# Varying an antibody against an eL8/eL30-family protein

The target was a ribosomal protein eL8/eL30/eS12/Gadd45 domain-containing protein from Lactobacillales. The site combined a helix near the N-terminus with a helix and neighbouring loops near the C-terminus.

Target sequence: MSKYVKYLQLMGLAQRAGKLLSGTEGVMKALRSGQVRLVIAAEDLSESARRNLEAKCQQANVAFMQLATSEEISQALGKKRSVLALTDQGFAKSFLKSKGHTTMQ

Starting antibody Fv: VH: QVQLVQSGAEVKKPGASVKVSCKASGYDIKYLYIHWVRQAPGQGLEWIGEFLVFFGDVNYNEKFKSKATMTVDTSTNTAYMELSSLRSEDTAVYYCASSPIFGEGSGFAYWGQGTLVTVSS VL: DIQMTQSPSSLSASVGDRVTITCSASSSVKDLYWYQQKPGKAPKLLIYDTSNLASGVPSRFSGSGSGTDYTFTISSLQPEDIATYYCQQDDIDSYTFGQGTKVEIK

Backbone model:
Amino acid sequence: MSKYVKYLQLMGLAQRAGKLLSGTEGVMKALRSGQVRLVIAAEDLSESARRNLEAKCQQANVAFMQLATSEEISQALGKKRSVLALTDQGFAKSFLKSKGHTTMQ
Amino acid sequence: QVQLVQSGAEVKKPGASVKVSCKASGYDIKYLYIHWVRQAPGQGLEWIGEFLVFFGDVNYNEKFKSKATMTVDTSTNTAYMELSSLRSEDTAVYYCASSPIFGEGSGFAYWGQGTLVTVSS
Amino acid sequence: DIQMTQSPSSLSASVGDRVTITCSASSSVKDLYWYQQKPGKAPKLLIYDTSNLASGVPSRFSGSGSGTDYTFTISSLQPEDIATYYCQQDDIDSYTFGQGTKVEIK
Repeated sequence: MSKYVKYLQLMGLAQRAGKLLSGTEGVMKALRSGQVRLVIAAEDLSESARRNLEAKCQQANVAFMQLATSEEISQALGKKRSVLALTDQGFAKSFLKSKGHTTMQ
Repeated sequence: QVQLVQSGAEVKKPGASVKVSCKASGYDIKYLYIHWVRQAPGQGLEWIGEFLVFFGDVNYNEKFKSKATMTVDTSTNTAYMELSSLRSEDTAVYYCASSPIFGEGSGFAYWGQGTLVTVSS
Repeated sequence: DIQMTQSPSSLSASVGDRVTITCSASSSVKDLYWYQQKPGKAPKLLIYDTSNLASGVPSRFSGSGSGTDYTFTISSLQPEDIATYYCQQDDIDSYTFGQGTKVEIK
């Protein structure tokens, strides 16, 4: 059982609501167009992939955080994913407000 | 449309406690933030705390951490705030307020009508 | 904690006047909100995220600003705008209201 169960449930909810984009290509495209409110990456993302993604988020003035493993995220979304973006301010805020997660700028 | 209906006014003696209710309708409380805000007579607004119902997380203003206890009963769609060890300076109108955990817009979009709590000997 | 200072604390203006209220934060804030409270009533959200009108709020209300300095404007004061106005900051897990600005009609 994951300590991230509630976050993973919230990811599933955001996807069903049409407020979540996933996959590196889709997230990068959305960052360039100004649609993104928060980027979430798996904790087991490679260091070089994390640094590149975080830099792009900083350039776009978009919050970045890591939580859960790629496997846990993939199960919650129903497809292989390690990176996702929230396009809704309310969902983004909800992920950032919960205690016990790591938030990165 | 979220509507918040609070319990009626209370008169209490110093040292007692009071529990104020806030019933949500038109929305599942699980998907709301519930805030509590107080306003002493002739004074401004003071935030007491928030309950992020989906996560079961409570975040108190440090000033109220030993005074207020916030709970939610999702089966009745009702939030509660209990104030303990009441003193005369706790006399105020207490509001619940909310916003959804998702959607456009933020801030305290929905407010209850307020509950006057009077503490007098 | 971030302190919010509103100016002025009260004002009196005529119907049709432009009214401006300022809100200064003790340190930079990200999201700023404005509420209207009429006597005996609960507060009502007017402006969220600094400049966005809440649903059903008349276009005569507006907000602007960044960093530590924020402004709320009523472009043409109406009789129903008699109220106390509050700014509020939202710094994730922490919320602070300004002390309020009472607006009256001359």

All structures and outcomes here came from computation, and no affinity was measured. Residues are numbered sequentially along each chain, and antibody residues are labelled heavy or light.

In the starting model, heavy-chain aromatics lay against target K6, Y7, Q9, L10, L13 and F91, while acidic groups from the antibody paired with target K93 and K97. Each variant was compared with the parent sequence, the best design up to that point.

## Heavy E50T and F55Y

Heavy E50 formed a salt bridge with target K97, and heavy F55 rested against target K6, Y7, L10 and S98.

Predicted affinity fell sharply, and the complex could not be modelled reliably. Threonine removed the lysine's charge partner, while tyrosine brought a hydroxyl to a partly hydrophobic patch. Either could have been responsible.

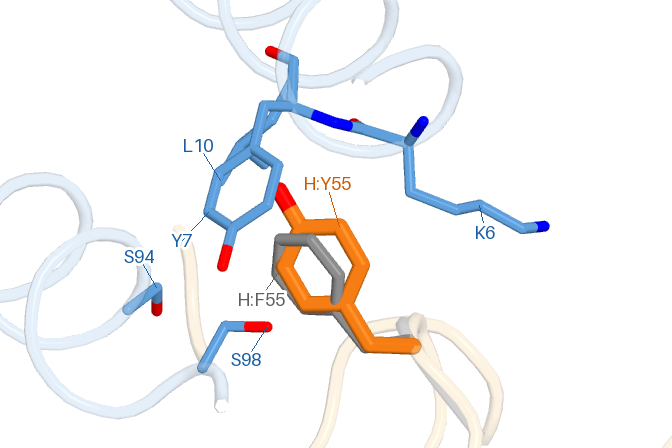
Heavy F55Y, overlaid on the parent pose near target Y7 and L10, with the old side chain gray, the new one orange and target residues blue. The close-ups each come from a single predicted structure, whose polar contacts are dashed; a bond that most other predictions lack is treated as absent in the text.

## Heavy V58Q and F102I

Heavy V58 only grazed target K99, whereas heavy F102, in CDR-H3, leaned on target F91.

The result was a large predicted loss, with no dependable binding pose. Isoleucine may have fitted poorly beside F91, or glutamine may have disturbed CDR-H2.

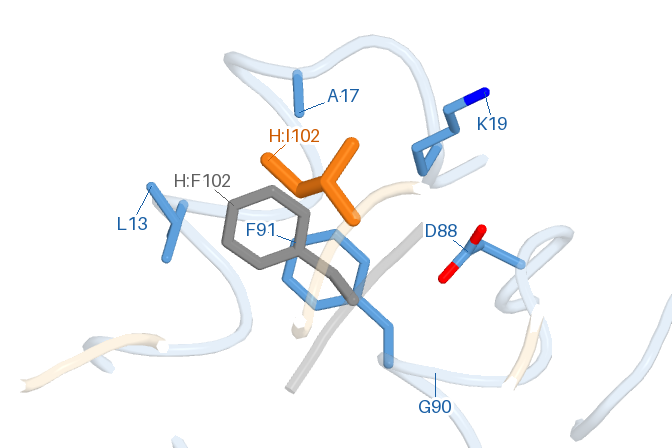
Heavy F102I near target K19, D88 and F91.

## Heavy V58D and G103Y, light D31E

Heavy V58 sat at the margin, the backbone of heavy G103 hydrogen-bonded to target D88, and light D31 had no consistent contact.

Predicted affinity dropped steeply, leaving the pose uncertain. Glycine permits tight turns and close approach, so a bulky ring there was a plausible cause, though it was not tested alone.

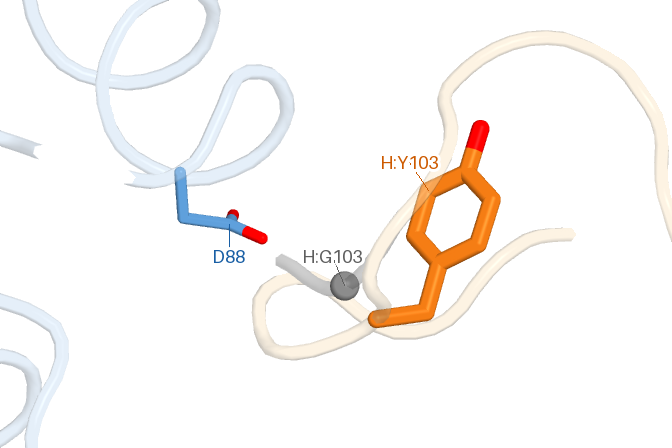
Heavy G103Y beside target D88.

## Heavy E50W, D57E and V58E

This variant altered heavy E50, the partner of target K97, along with heavy D57, which hydrogen-bonded to target S98, and the peripheral heavy V58.

A large predicted loss followed, without a trustworthy pose. Tryptophan could not preserve the salt bridge, and the extra acidity nearby apparently did not compensate. Every variant that changed heavy V58 fared badly, so its role could not be dismissed.

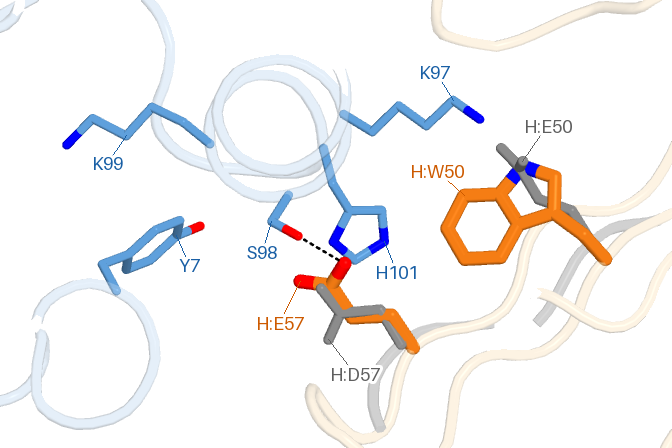
Heavy D57E and E50W near target K97, S98 and K99.

## Heavy F54E, D57V and E104P

Heavy F54 covered target Q9 and L10, heavy D57 bonded to target S98, and heavy E104 brushed target D88.

Predicted affinity fell a long way, and no convincing complex emerged. A charge against leucine was probably costly, although valine also removed a hydrogen-bonding group and proline could have distorted CDR-H3.

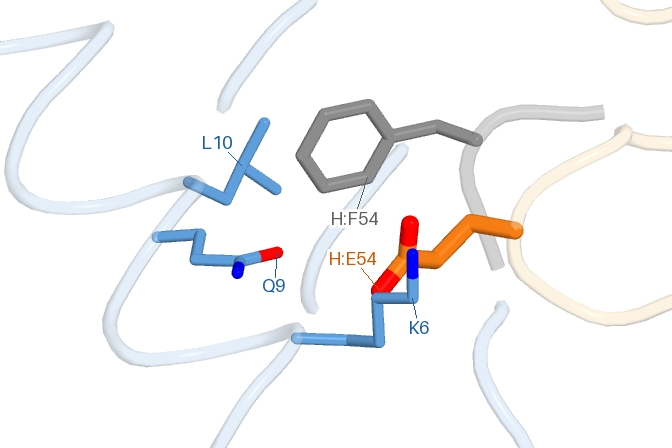
Heavy F54E, overlaid on the parent pose near target K6, Q9 and L10.

## Heavy Y31S, F54L and G103V

Heavy Y31 lay against target L13 and heavy F54 against target Q9 and L10, while heavy G103 bonded through its backbone to target D88.

The predicted loss was large and the pose unresolved. Smaller side chains may have left the N-terminal helix poorly covered, or valine may have crowded the glycine's position.

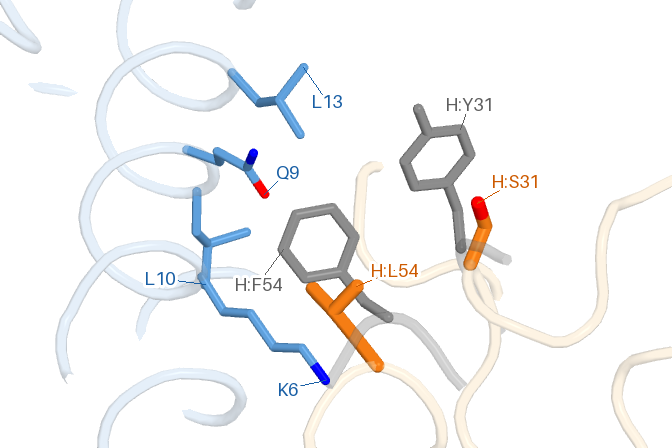
Heavy F54L and Y31S near target Q9, L10 and L13.

## Light I92L

Light I92, in CDR-L3, rested against target K97.

Predicted affinity rose, and this variant became the parent sequence. Leucine kept that contact and also reached target L96. It has the same size as isoleucine but branches farther from the backbone, which probably suited the surface formed by L96 and the lysine's hydrocarbon stem.

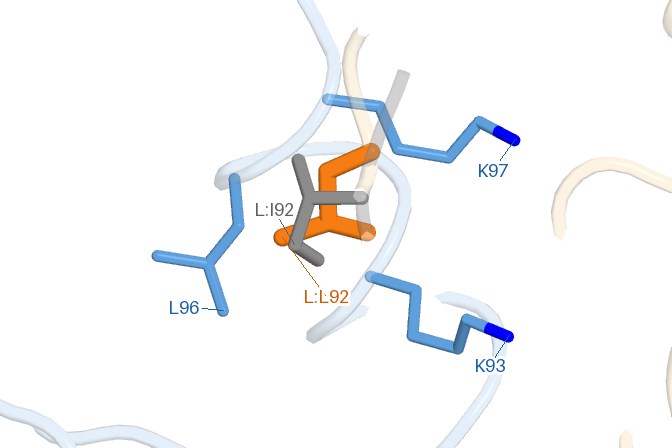
Light I92L beside target K93, L96 and K97.

## Heavy Y33F and F102Y, light D90N

Heavy Y33 hydrogen-bonded to target S94 and lay against S94 and K97. Heavy F102 touched target F91, and light D90 formed a salt bridge with target K93.

These changes gave a predicted loss, and the pose shifted. Heavy F33 touched target K93 and S94 without the hydrogen bond, and the heavy I101 backbone also lost its bond to S94. Heavy Y102 still met F91, while light N90 held K93 through a neutral hydrogen bond. Weaker polar anchoring of the C-terminal helix was a likely explanation.

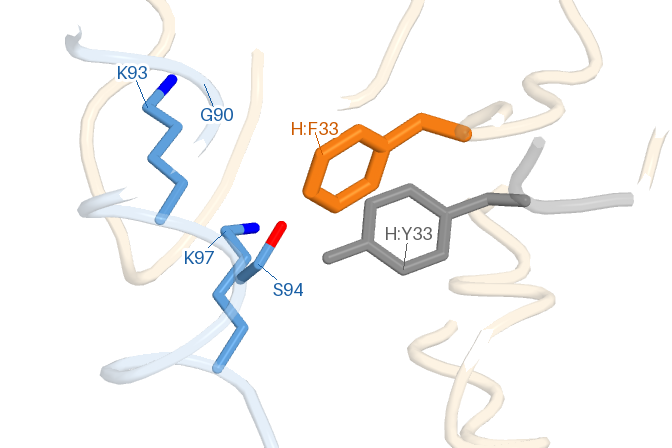
Heavy Y33F near target K93, S94 and K97.

## Heavy D57T

In the current parent sequence, heavy D57 made only a glancing contact with target K99.

Predicted affinity fell. Threonine found no stable partner, and heavy F54 traded target Q9 and L10 for K6. The heavy G103 backbone also lost a bond to target G90. This isolated change suggested that aspartate helped position CDR-H2, perhaps through attraction to nearby target lysines.

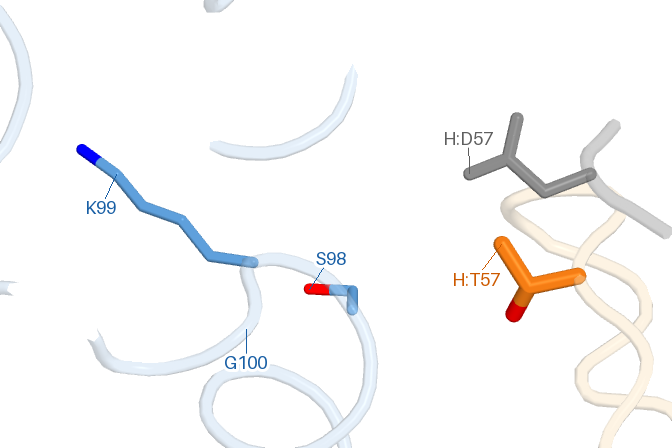
Heavy D57T near target S98, K99 and G100.

## Heavy E104T and light L92V

Heavy E104 hydrogen-bonded to the backbone of target Q89, despite lying near the like-charged target D88. Light L92 touched target L96 and K97.

The pair produced a predicted loss. Heavy T104 had no lasting contact, and light V92 exchanged its packing for a backbone hydrogen bond to K97. New contacts elsewhere did not make up the difference. A need for leucine's reach would fit the earlier result at light position 92, but the heavy change could also have contributed.

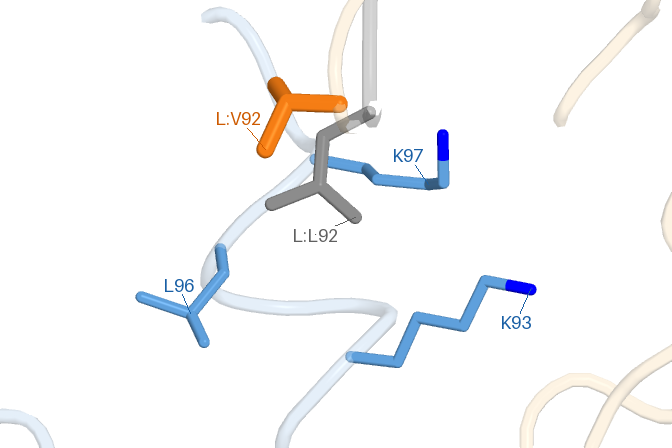
Light L92V beside target K93, L96 and K97.

## Heavy S106T, light D31Y and D93S

Heavy S106 skimmed target Q89 and K93. Light D31 formed a salt bridge with K93 in this parent sequence, and light D93 had no regular partner.

A predicted gain made this the new parent sequence. Heavy T106 hydrogen-bonded to Q89, and both it and light Y31 nestled against Q89 and K93. Light S93 made no persistent contact. Covering those long target side chains may have outweighed the lost salt bridge, though no single change could be credited.

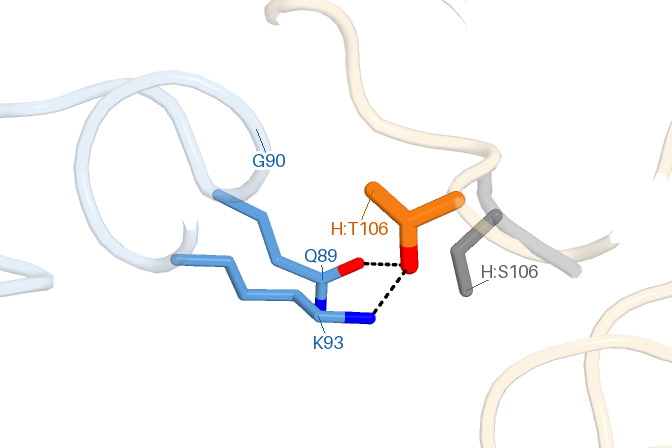
Heavy S106T near target Q89, G90 and K93.

## Heavy L52D and F102E

Heavy L52 lay against target S98, and heavy F102 against target F91.

Predicted affinity rose, and both changes entered the parent sequence. Heavy E102 still touched F91 and added a salt bridge to target K19. Heavy D52 only grazed target K99, but heavy F55 and D57 now settled against that lysine, and the heavy F54 backbone bonded to target K6. Glutamate could supply both packing and a charge partner, unlike isoleucine or tyrosine, although adjustment of CDR-H2 might equally have explained the gain.

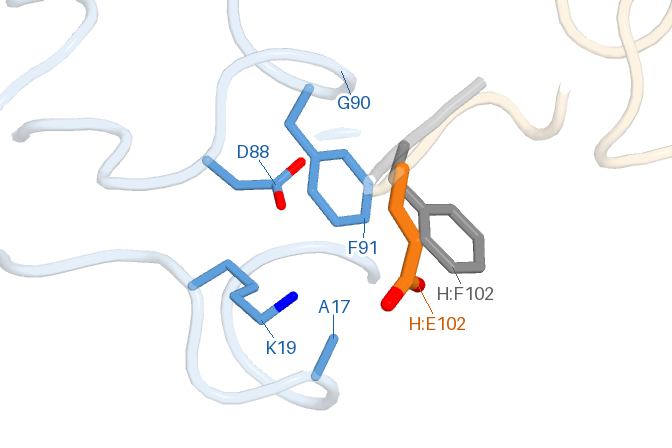
Heavy F102E near target K19 and F91.

## Heavy F54E, G103R and E104W

Heavy F54 now contacted target K6, Q9 and L10, and the heavy G103 backbone bonded to target D88 and G90. Heavy E104 engaged target Q89 and formed a salt bridge with target R37.

Predicted affinity plunged, and the modelled pose was unreliable. The variant gave up aromatic packing and an acidic partner for R37 while adding bulk to CDR-H3, any of which could have mattered.

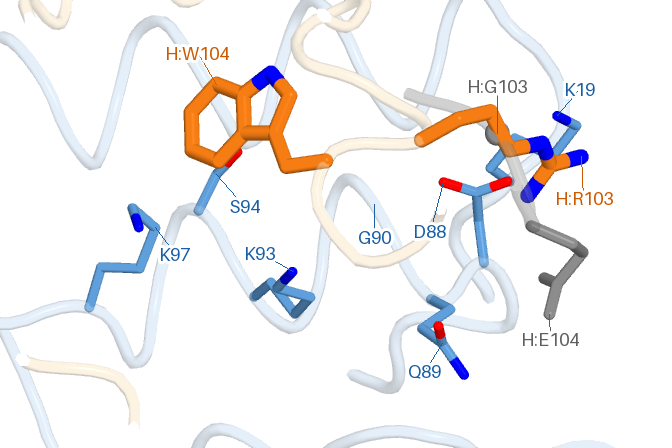
Heavy E104W and G103R, overlaid on the parent pose near target D88, Q89 and G90.

## Heavy F54E and G103E, light Y31D

Heavy F54 sat on the target's N-terminal helix, heavy G103 bonded to target D88 and G90, and light Y31 covered target Q89 and K93.

The predicted loss was again large, with no credible pose. Acidic groups evidently did not help everywhere on this lysine-rich site: heavy E54 would have faced target L10, and heavy E103 might have crowded or repelled D88.

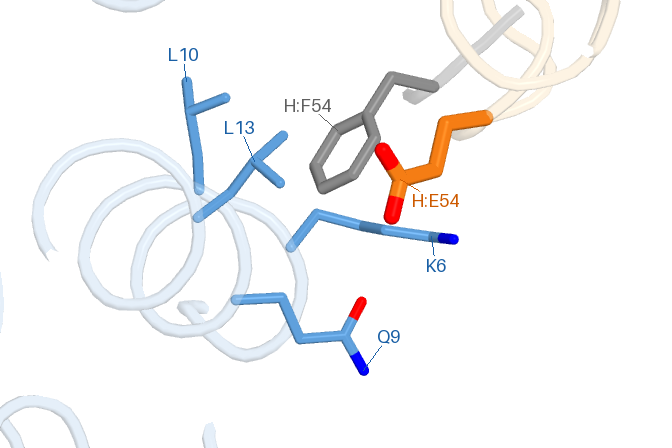
Heavy F54E, overlaid on the parent pose near target K6, Q9, L10 and L13.

## Heavy F55R

Heavy F55 was in contact with target K6, Y7, L10 and K99.

This change alone caused a large predicted loss. Arginine contacted target K6 and S98 and bonded to the backbone of target S94, but no longer covered Y7 or L10. Heavy F54 lost its hold on K6, and heavy D57 its bond to target G100. Replacing a hydrophobic ring with a positive charge among lysines probably cost more than the new bonds returned.

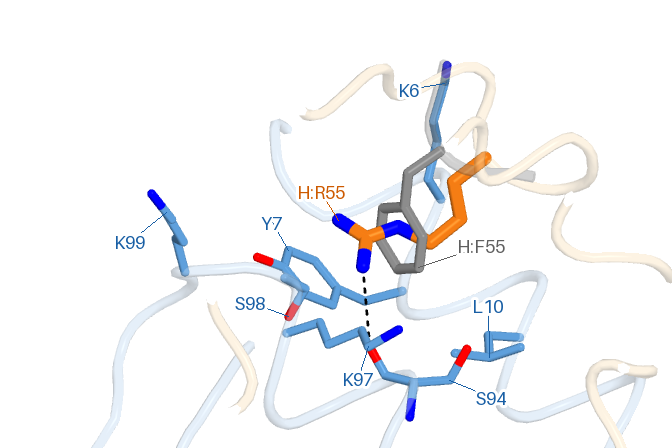
Heavy F55R near target K6, Y7, L10 and S94.

## What the predictions favor

The best design carried heavy L52D, F102E and S106T with light D31Y, I92L and D93S. Its predicted affinity was far above that of the starting antibody, and its interface was modelled with confidence.

Final sequence: VH: QVQLVQSGAEVKKPGASVKVSCKASGYDIKYLYIHWVRQAPGQGLEWIGEFDVFFGDVNYNEKFKSKATMTVDTSTNTAYMELSSLRSEDTAVYYCASSPIEGEGTGFAYWGQGTLVTVSS VL: DIQMTQSPSSLSASVGDRVTITCSASSSVKYLYWYQQKPGKAPKLLIYDTSNLASGVPSRFSGSGSGTDYTFTISSLQPEDIATYYCQQDDLSSYTFGQGTKVEIK

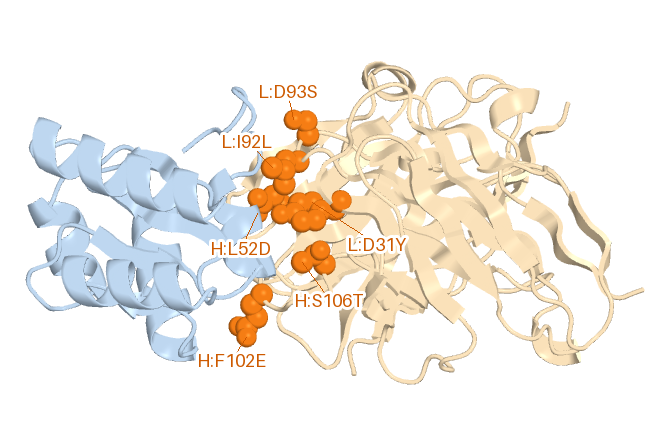
The final complex, with the target pale blue, the antibody pale orange and side chains that differ from the start shown as orange spheres.

The predictions favored aromatics at heavy 31, 54 and 55 over the target's N-terminal helix. Along the C-terminal helix, they favored heavy Y33 bonding to target S94, heavy T106 and light Y31 covering target Q89 and K93, and leucine at light 92 near target K97.

Acidic side chains were favored where they met basic target residues: heavy E50 with K97, heavy D57 near K99, heavy E102 with K19, heavy E104 with R37, and light D90 with K93. Glycine at heavy 103 appeared to let the CDR-H3 backbone approach target D88 and G90.

The predictions argued against charge at heavy 54 or 55, any side chain at heavy 103, and removal of these acidic partners. Only light 92, heavy 55 and heavy 57 were changed in isolation, so the other preferences remained more tentative.